A lone tryptophan marks the binding site on AmhM, an ammonium/H(+) antiporter subunit from Alkalihalophilus pseudofirmus. It sits among strands rich in valine and methionine, and the site also takes in a positively charged helix and acidic loops.

Target sequence: MKITSGDLPGVGKKISFITSEGSMVVLVIHHTGKREMYFFDDADDDEVSFSLTLSAEETKQMGAQLLGAILNPADTDKIDRIKLIRKQVVVEWIDITKHSPIISKSIAQIEKMKPKGISIVGVFKNDEMMVDPEPTLVLEKGDTLMAVGKRDAIQKFEELCACKENN

Starting minibinder: REALLRRLQREYIQLSAALYRKVLKILNDDPENGASDDEKEIVADLIVEDQMKPPARRADDILARADAAAQ

Modelled complex:
């Protein structure tokens, strides 16, 4: 199935495709989030067979149902694996407060403390992202640490970094 | 504004690449996920797409905070 797209100045984006049965669909995605759909029984027809307009929310719900209606079992298995694996990997943005246990620690010190399976992606400091930060970089109040890892490891790391009340 | 946007574009490229590589490393280090190389790349692309704010939107947010602070 070939999908073609183009801009409609002042309106939005146009997407069209022809089905394996020879039908054509034209989708207009408005800047407002509305979708207009135009259906042609035959791609050679110049007369619309049916049309409808979906709100942004209706489009979201319909899209979810269409993705759930998979007719090829092999495609279902692949999509299910992708969904499962995607849920296992978490990106977390951790704000450093004055009470954070990792305040004033260097990246090198944090690397020794972090759970296995965590990677530090960057440090957001003064509206600037320091990607792959130097081991000598010291975390300060107001910094944000960006980390990625498996869900359970990230949860432990977030707890390690978070301010907690002492007993 | 133009200088800020160029900086954020460079940061976007660097951050996207770093995140992508680290996600792939995590997936490759986990032998139990059962995913093919193609499936791992799709997951990494999806995670990067979900986390990355476009540079123009980020620039607007920074300028809005600066305006609010001037109030």
């Amino acid at each position: 199935m070939k999908i073609t797209s183009g801009d409609l100045p002042g309106v939005g984006k146009k997407i069209s495709f022809i089905t394996s049965e020879g039908s054509m669909v034209v989708l207009v995605i408005h800047h407002t989030g509305k979708r207009e759909m135009y259906f042609f029984d035959d791609a050679d027809d110049d007369e619309v067979s049916f049309s409808l307009t979906l709100s942004a929310e209706e489009t979201k719900q319909m899209g979810a149902q269409l993705l759930g209606a998979i007719l090829n079992p092999a495609d279902t298995d692949k999509i299910d694996r992708i969904k499962l694996i995607r849920k296992q990997v978490v990106v977390e943005w951790i704000d450093i407060t004055k009470h954070s246990p990792i305040i004033s620690k260097s990246i090198a010190q944090i690397e020794k403390m972090k759970p296995k399976g965590i990677s530090i992606v960057g440090v957001f400091k003064n509206d600037e992202m320091m990607v792959d930060p130097e081991p000598t970089l010291v975390l300060e109040k107001g910094d944000t640490l960006m980390a990625v890892g498996k869900r359970d490891a990230i949860q432990k790391f977030e707890e390690l970094c978070a301010c907690k009340e002492n007993n | 504004r133009e200088a800020l946007l160029r900086r954020l574009q460079r940061e976007y490229i660097q951050l996207s690449a770093a995140l992508y590589r680290k996600v792939l490393k995590i997936l490759n280090d986990d032998p139990e996920n059962g995913a093919s190389d193609d499936e791992k790349e799709i997951v990494a692309d999806l995670i990067v797409e979900d986390q990355m704010k476009p540079p123009a939107r980020r620039a607007d947010d920074i300028l809005a905070r600066a305006d609010a602070a001037a109030q």

The binder has two helices joined by a loop. It is 71 residues long, so any higher residue number belongs to the target. All structures and outcomes here are computed, not measured. Each candidate is compared with the parent sequence, the best design up to that point.

## Candidate 1: positions 22 and 43

We begin with Lys22 to Leu in helix 1 and Val43 to Met in helix 2. Lys22 lies along the target's Ser119, Ile120 and Val121 and forms a salt bridge with Asp132, while Val43 rests against Ile82, Ile85 and Arg86.

This candidate is predicted to bind far more weakly and is dropped. Met43 keeps the same partners, but Leu22 cannot pair with Asp132. The lost charge or the extra bulk at 43 could be responsible.

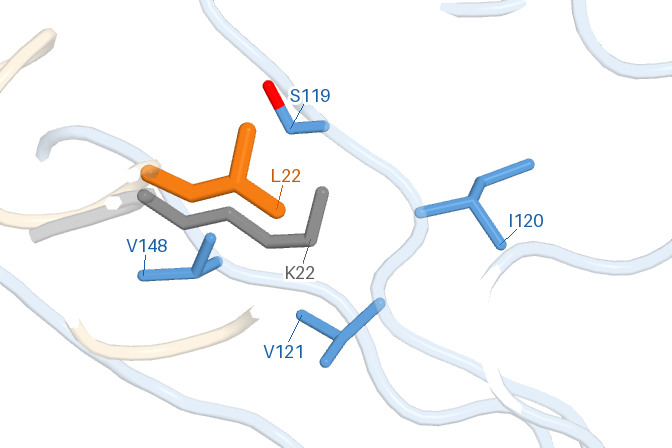
Lys22 to Leu, with the old side chain gray, the new one orange, and target Ser119, Ile120, Val121 and Val148 blue. Throughout, dashed lines are the polar contacts of just the one model drawn; the description keeps to bonds found in a majority of the models.

## Candidate 2: position 46

Leu46 to Glu replaces a helix 2 side chain that leans on the target's Arg86.

The mutation is expected to help, and it enters the parent sequence. Glu46 only grazes Ile82 and Arg86. An acid is chemically reasonable beside this basic helix, but such light contact does not explain the gain.

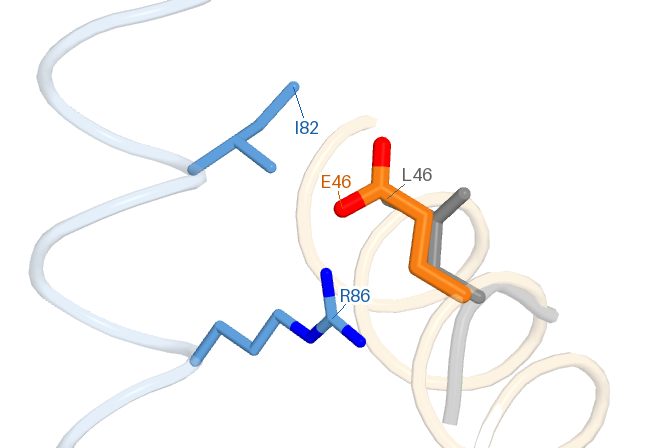
Leu46 to Glu, with target Ile82 and Arg86.

## Candidate 3: positions 15 and 22

Leu15 to Val and Lys22 to Trp both fall in helix 1. Leu15 meets the target's Met129, Val131 and Met146, and Lys22 pairs with Asp132.

The result is expected to be a weaker binder, so the parent sequence stands. Val15 reaches the same residues and Trp22 hydrogen-bonds to Asp132, but the binder shifts on the target. A neutral ring may be a poor substitute for lysine, though the shorter valine could also contribute.

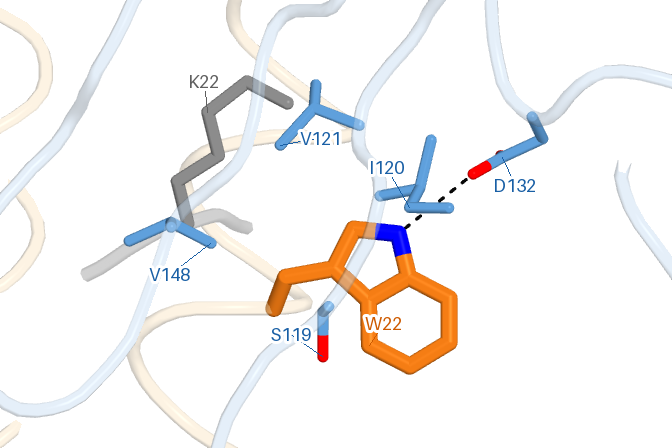
Lys22 to Trp, with target Ser119, Ile120, Val121, Asp132 and Val148.

## Candidate 4: position 38

Asp38 to Trp changes a helix 2 residue that forms a salt bridge with the target's Lys78.

Predicted binding is about the same, and Asp38 stays. The tryptophan merely brushes Ile82. This suggests that the salt bridge is dispensable, unless new contacts along helix 1 make up for it.

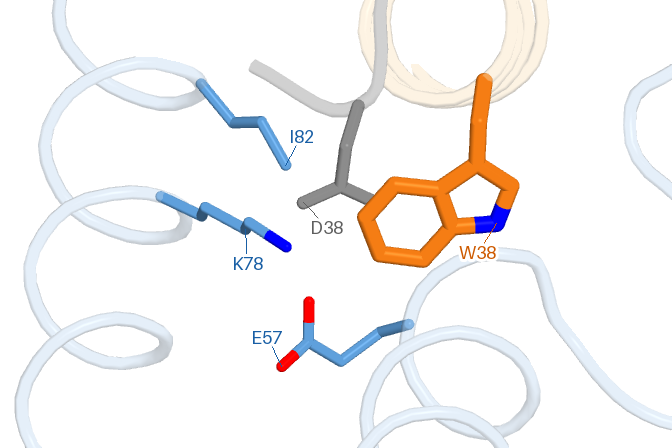
Asp38 to Trp, with target Glu57, Lys78 and Ile82.

## Candidate 5: positions 10 and 33

Here Arg10 to Trp comes with Asn33 to Trp. Arg10, in helix 1, has no lasting partner on the target, and Asn33, in the loop, touches Ile85.

The pair is computed to be unfavorable and is discarded. Trp10 remains unengaged, while Trp33 spreads over Ile85, Gln88, Val89 and Lys150. However, the binder's Arg7 and Glu11 lose their hydrogen bonds to the target backbone, which may outweigh the added packing.

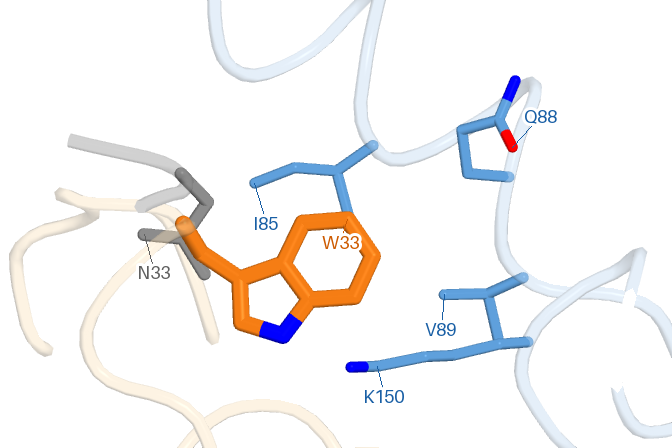
Asn33 to Trp, with target Ile85, Gln88, Val89 and Lys150.

## Candidate 6: positions 13 and 62

The mutations are Ile13 to Leu and Ile62 to Ser. Ile13, in helix 1, makes no persistent target contact, whereas Ile62, late in helix 2, sits against Phe124 and Asp127.

Together they are expected to hurt, and neither is kept. Neither new residue engages the target, and the hydrogen bonds from binder Arg7 and Glu11 again disappear. Lost packing at 62 is the likelier cause, although it is not tested alone.

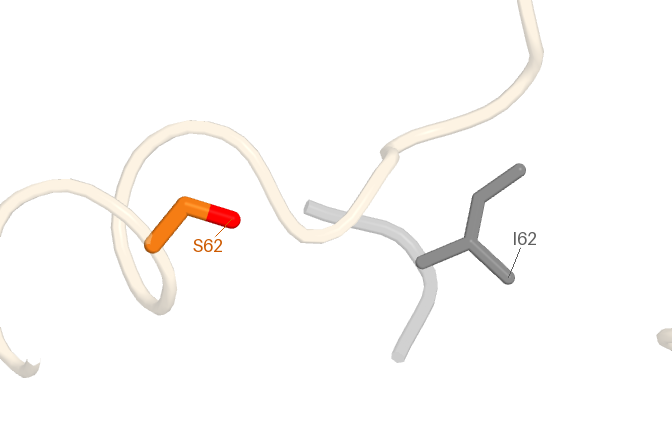
Ile62 to Ser, with no target residue near enough to be drawn.

## Candidate 7: positions 45, 50 and 55

Helix 2 receives Asp45 to Ser, Asp50 to Glu and Pro55 to Tyr. Asp45 has no regular target partner, Asp50 pairs with Arg86, and Pro55 rests on Trp93, the site's tryptophan.

This candidate is predicted to bind more tightly and becomes the parent sequence. Ser45 stays out of the interface, Glu50 preserves the salt bridge, and Tyr55 lies against Met129. The longer acid or the aromatic contact with methionine could account for the gain.

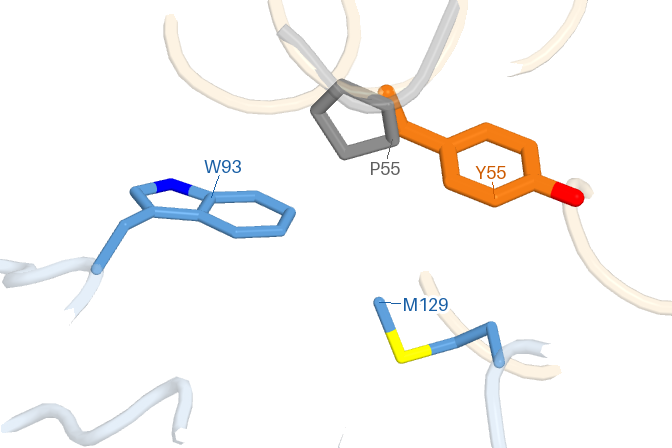
Pro55 to Tyr, with target Trp93 and Met129.

## Candidate 8: positions 53 and 54

Lys53 to Gly and Pro54 to Tyr alter neighbors in helix 2. Of the old residues, only Pro54 consistently touches the target, at Trp93.

The change is computed to be slightly favorable, and both mutations carry forward. Gly53 finds no partner and Tyr54 only skims Trp93, so direct contacts offer no clear explanation.

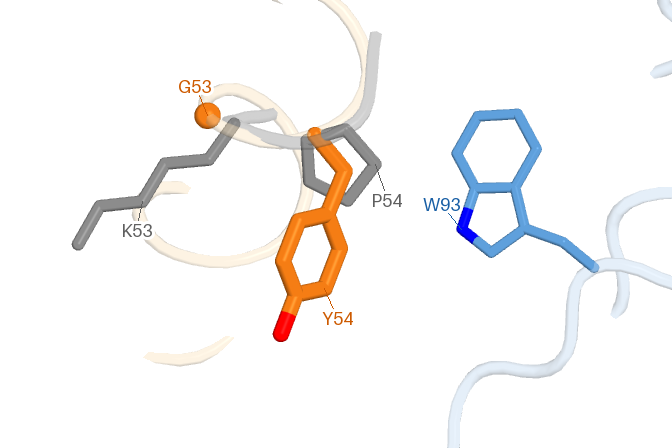
Pro54 to Tyr and Lys53 to Gly, with target Trp93.

## Candidate 9: positions 7, 26 and 35

Arg7 to His and Ile26 to Thr in helix 1 accompany Ala35 to Phe in the loop. Arg7 hydrogen-bonds to the target's Asp127 backbone and pairs with Glu128. Ile26 covers Val148, Gly149 and Lys150, and Ala35 just reaches Arg81 and Ile85.

The combination is expected to be a weaker binder and is set aside. Phe35 settles against Arg81 and Ile85, but His7 makes neither of arginine's polar links, and Thr26 exchanges Val148 for Val89. The helix 1 changes plausibly cost more than the loop gains.

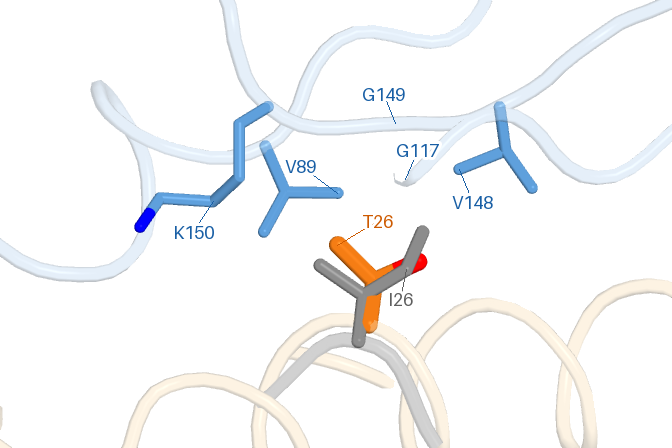
Ile26 to Thr, with target Val89, Gly117, Val148, Gly149 and Lys150.

## Candidate 10: positions 30, 33 and 39

Three polar residues become aromatic: Asp30 to Tyr and Asn33 to Phe in the loop, and Glu39 to Trp in helix 2. Asp30 pairs with the target's Lys150, Asn33 touches Ile85, and Glu39 pairs with Arg81 while contacting Lys78 and Ile82.

These mutations are expected to hurt slightly and are not retained. All three rings reach Ile85, and the backbone of Phe33 hydrogen-bonds to Lys78. The new packing may nearly compensate for the salt bridges given up.

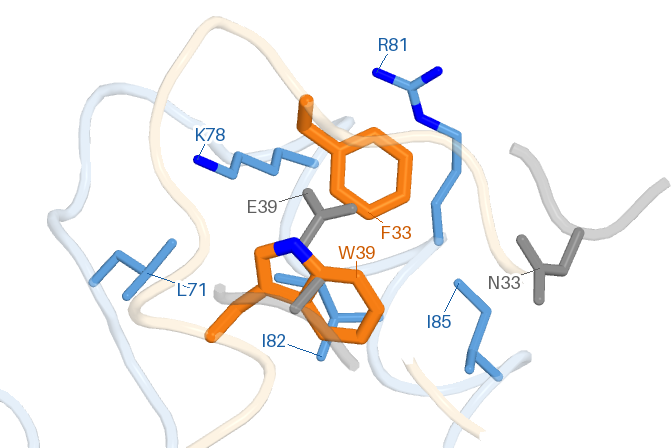
Glu39 to Trp and Asn33 to Phe, with target Leu71, Lys78, Arg81, Ile82 and Ile85.

## Candidate 11: positions 50 and 55

Glu50 to Asp and Tyr55 to Pro restore two starting residues in helix 2. Glu50 pairs with the target's Arg86, and Tyr55 contacts Met129.

The reverted design is predicted to bind slightly more weakly, so Glu50 and Tyr55 remain. Asp50 holds the salt bridge, and Pro55 returns to Trp93. This supports a modest benefit from the glutamate and tyrosine as a pair, without separating them.

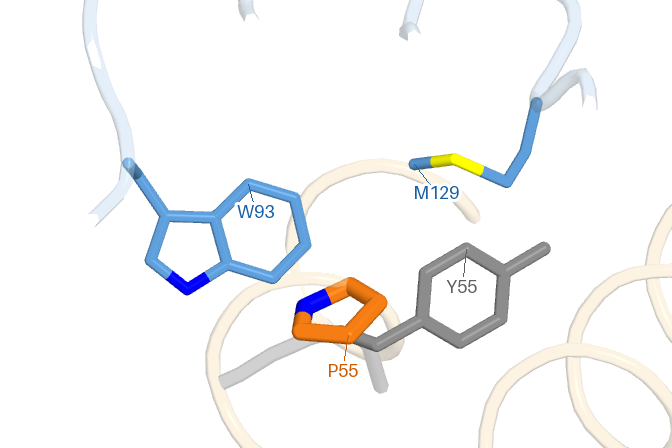
Tyr55 to Pro, with target Trp93 and Met129.

## Candidate 12: positions 30 and 62

Asp30 to Tyr is now combined with Ile62 to His. The loop aspartate pairs with the target's Lys150, and the helix 2 isoleucine contacts Phe124 and Asp127.

This pairing is computed to be unfavorable, leaving the parent sequence in place. Tyr30 touches Lys150 without a salt bridge. His62 hydrogen-bonds to the Asp127 backbone but leaves Phe124. Either loss could matter.

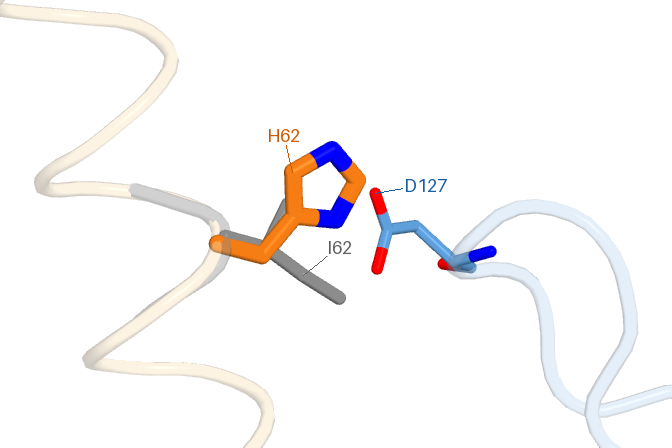
Ile62 to His, with target Asp127.

## Candidate 13: positions 39, 51 and 62

Glu39 to Gln, Gln51 to Val and Ile62 to Asn span helix 2. Glu39 pairs with the target's Arg81, Gln51 touches Val91 and hydrogen-bonds to Trp93, and Ile62 meets Phe124 and Asp127.

The candidate is expected to be a far weaker binder and is rejected. Gln39 retains only Ile82, Val51 retains only Val91, and Asn62 trades Phe124 for a hydrogen bond to the Asp127 backbone. Losing a salt bridge, a hydrogen bond to Trp93 and a nonpolar contact probably adds up.

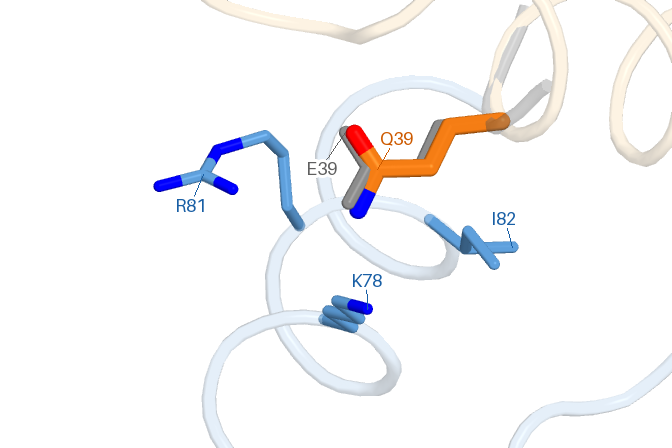
Glu39 to Gln, with target Lys78, Arg81 and Ile82.

## Candidate 14: position 62

Ile62 to Lys changes only the helix 2 residue that rests on the target's Phe124 and Asp127.

It is computed to be strongly unfavorable, and Ile62 stays. Lys62 touches both partners and adds a hydrogen bond to the Asp127 backbone, yet binder Glu11 loses its bond to the Met129 backbone. Local contacts do not explain so large a drop. Taken with the serine, histidine and asparagine candidates, the result suggests that a nonpolar side chain here helps seat the binder.

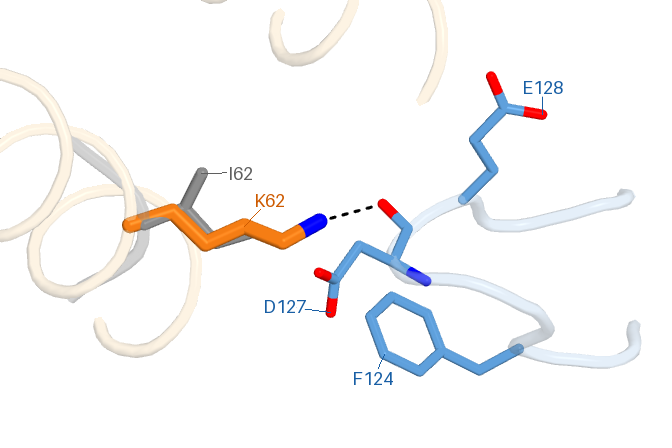
Ile62 to Lys, with target Phe124, Asp127 and Glu128.

## Candidate 15: position 26

Ile26 to Tyr enlarges the helix 1 side chain lying over the target's Val148, Gly149 and Lys150.

The mutation is computed to be roughly neutral and is not adopted. Tyr26 contacts Val89, Gly149 and Lys150, while binder Asp30 loses its salt bridge. There seems to be room for a ring, but no net benefit.

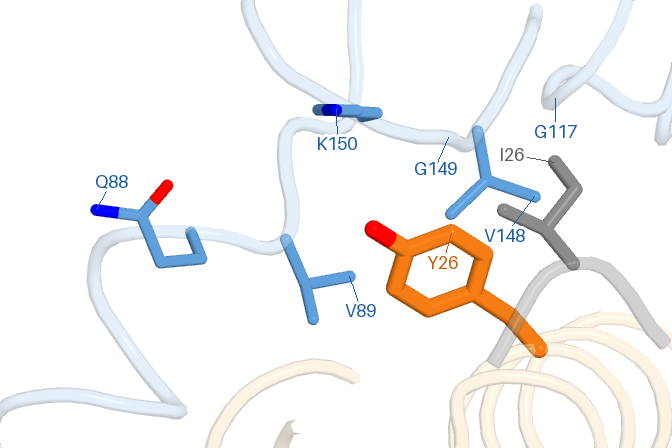
Ile26 to Tyr, with target Gln88, Val89, Gly117, Val148, Gly149 and Lys150.

## Candidate 16: positions 31 and 46

Pro31 to Asp comes with Glu46 to Leu. The loop proline has no stable target contact, while Glu46, in helix 2, by now forms a salt bridge with Arg86.

Predicted binding hardly changes, and the parent sequence is retained. Asp31 remains free, and Leu46 leans on Arg86. The earlier advantage of glutamate may depend on the surrounding sequence, or Asp31 may offset its loss.

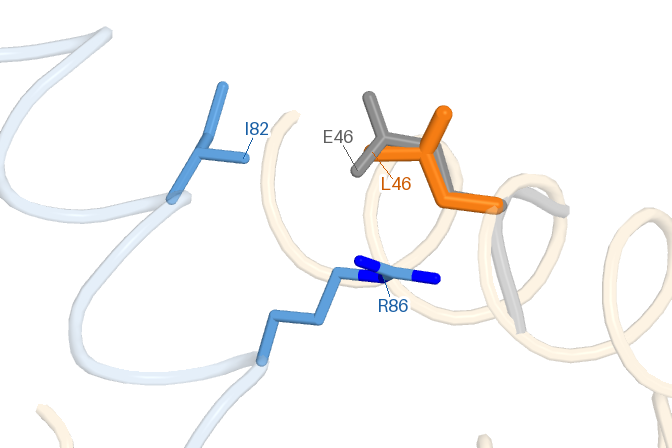
Glu46 to Leu, with target Ile82 and Arg86.

## What the target wants

The best design is candidate 8: REALLRRLQREYIQLSAALYRKVLKILNDDPENGASDDEKEIVASEIVEEQMGYYARRADDILARADAAAQ

It is predicted to bind far more tightly than the starting design, and its modelled interface is a confident one. Its mutations all lie in helix 2: Asp45 to Ser, Leu46 to Glu, Asp50 to Glu, Lys53 to Gly, Pro54 to Tyr and Pro55 to Tyr.

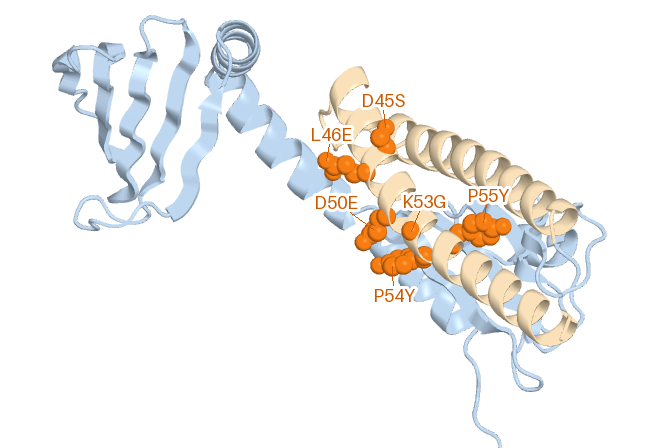
The final complex, with the target pale blue, the binder pale orange, and side chains that differ from the start as orange spheres.

The predictions favor a nonpolar center. Binder Leu15, Leu19, Val23, Ile26 and Ile47 cover the target's strands, while Leu27, Ile42 and Val43 meet the isoleucines of its helix, although several of these positions are never varied. Ile62 against Phe124 is the clearest preference, since every candidate with a polar or charged replacement is predicted to bind more weakly.

Around that center, the predictions favor complementary charges and hydrogen bonds. Binder acids at 30, 39 and 50 face Lys150, Arg81 and Arg86, with a less certain benefit from Glu46. Lys22 pairs with Asp132, Arg7 and Glu11 hold the target backbone, and Gln51 bonds to Trp93. Tyr55 against Met129 is modestly favored together with Glu50.

The changes to avoid are a polar residue at 62 and, on the evidence of combined mutations, removing the charges at 7, 22 or 39. Large aromatic residues in and around the binder's loop bring no predicted gain in the candidates tried, even where they add contacts.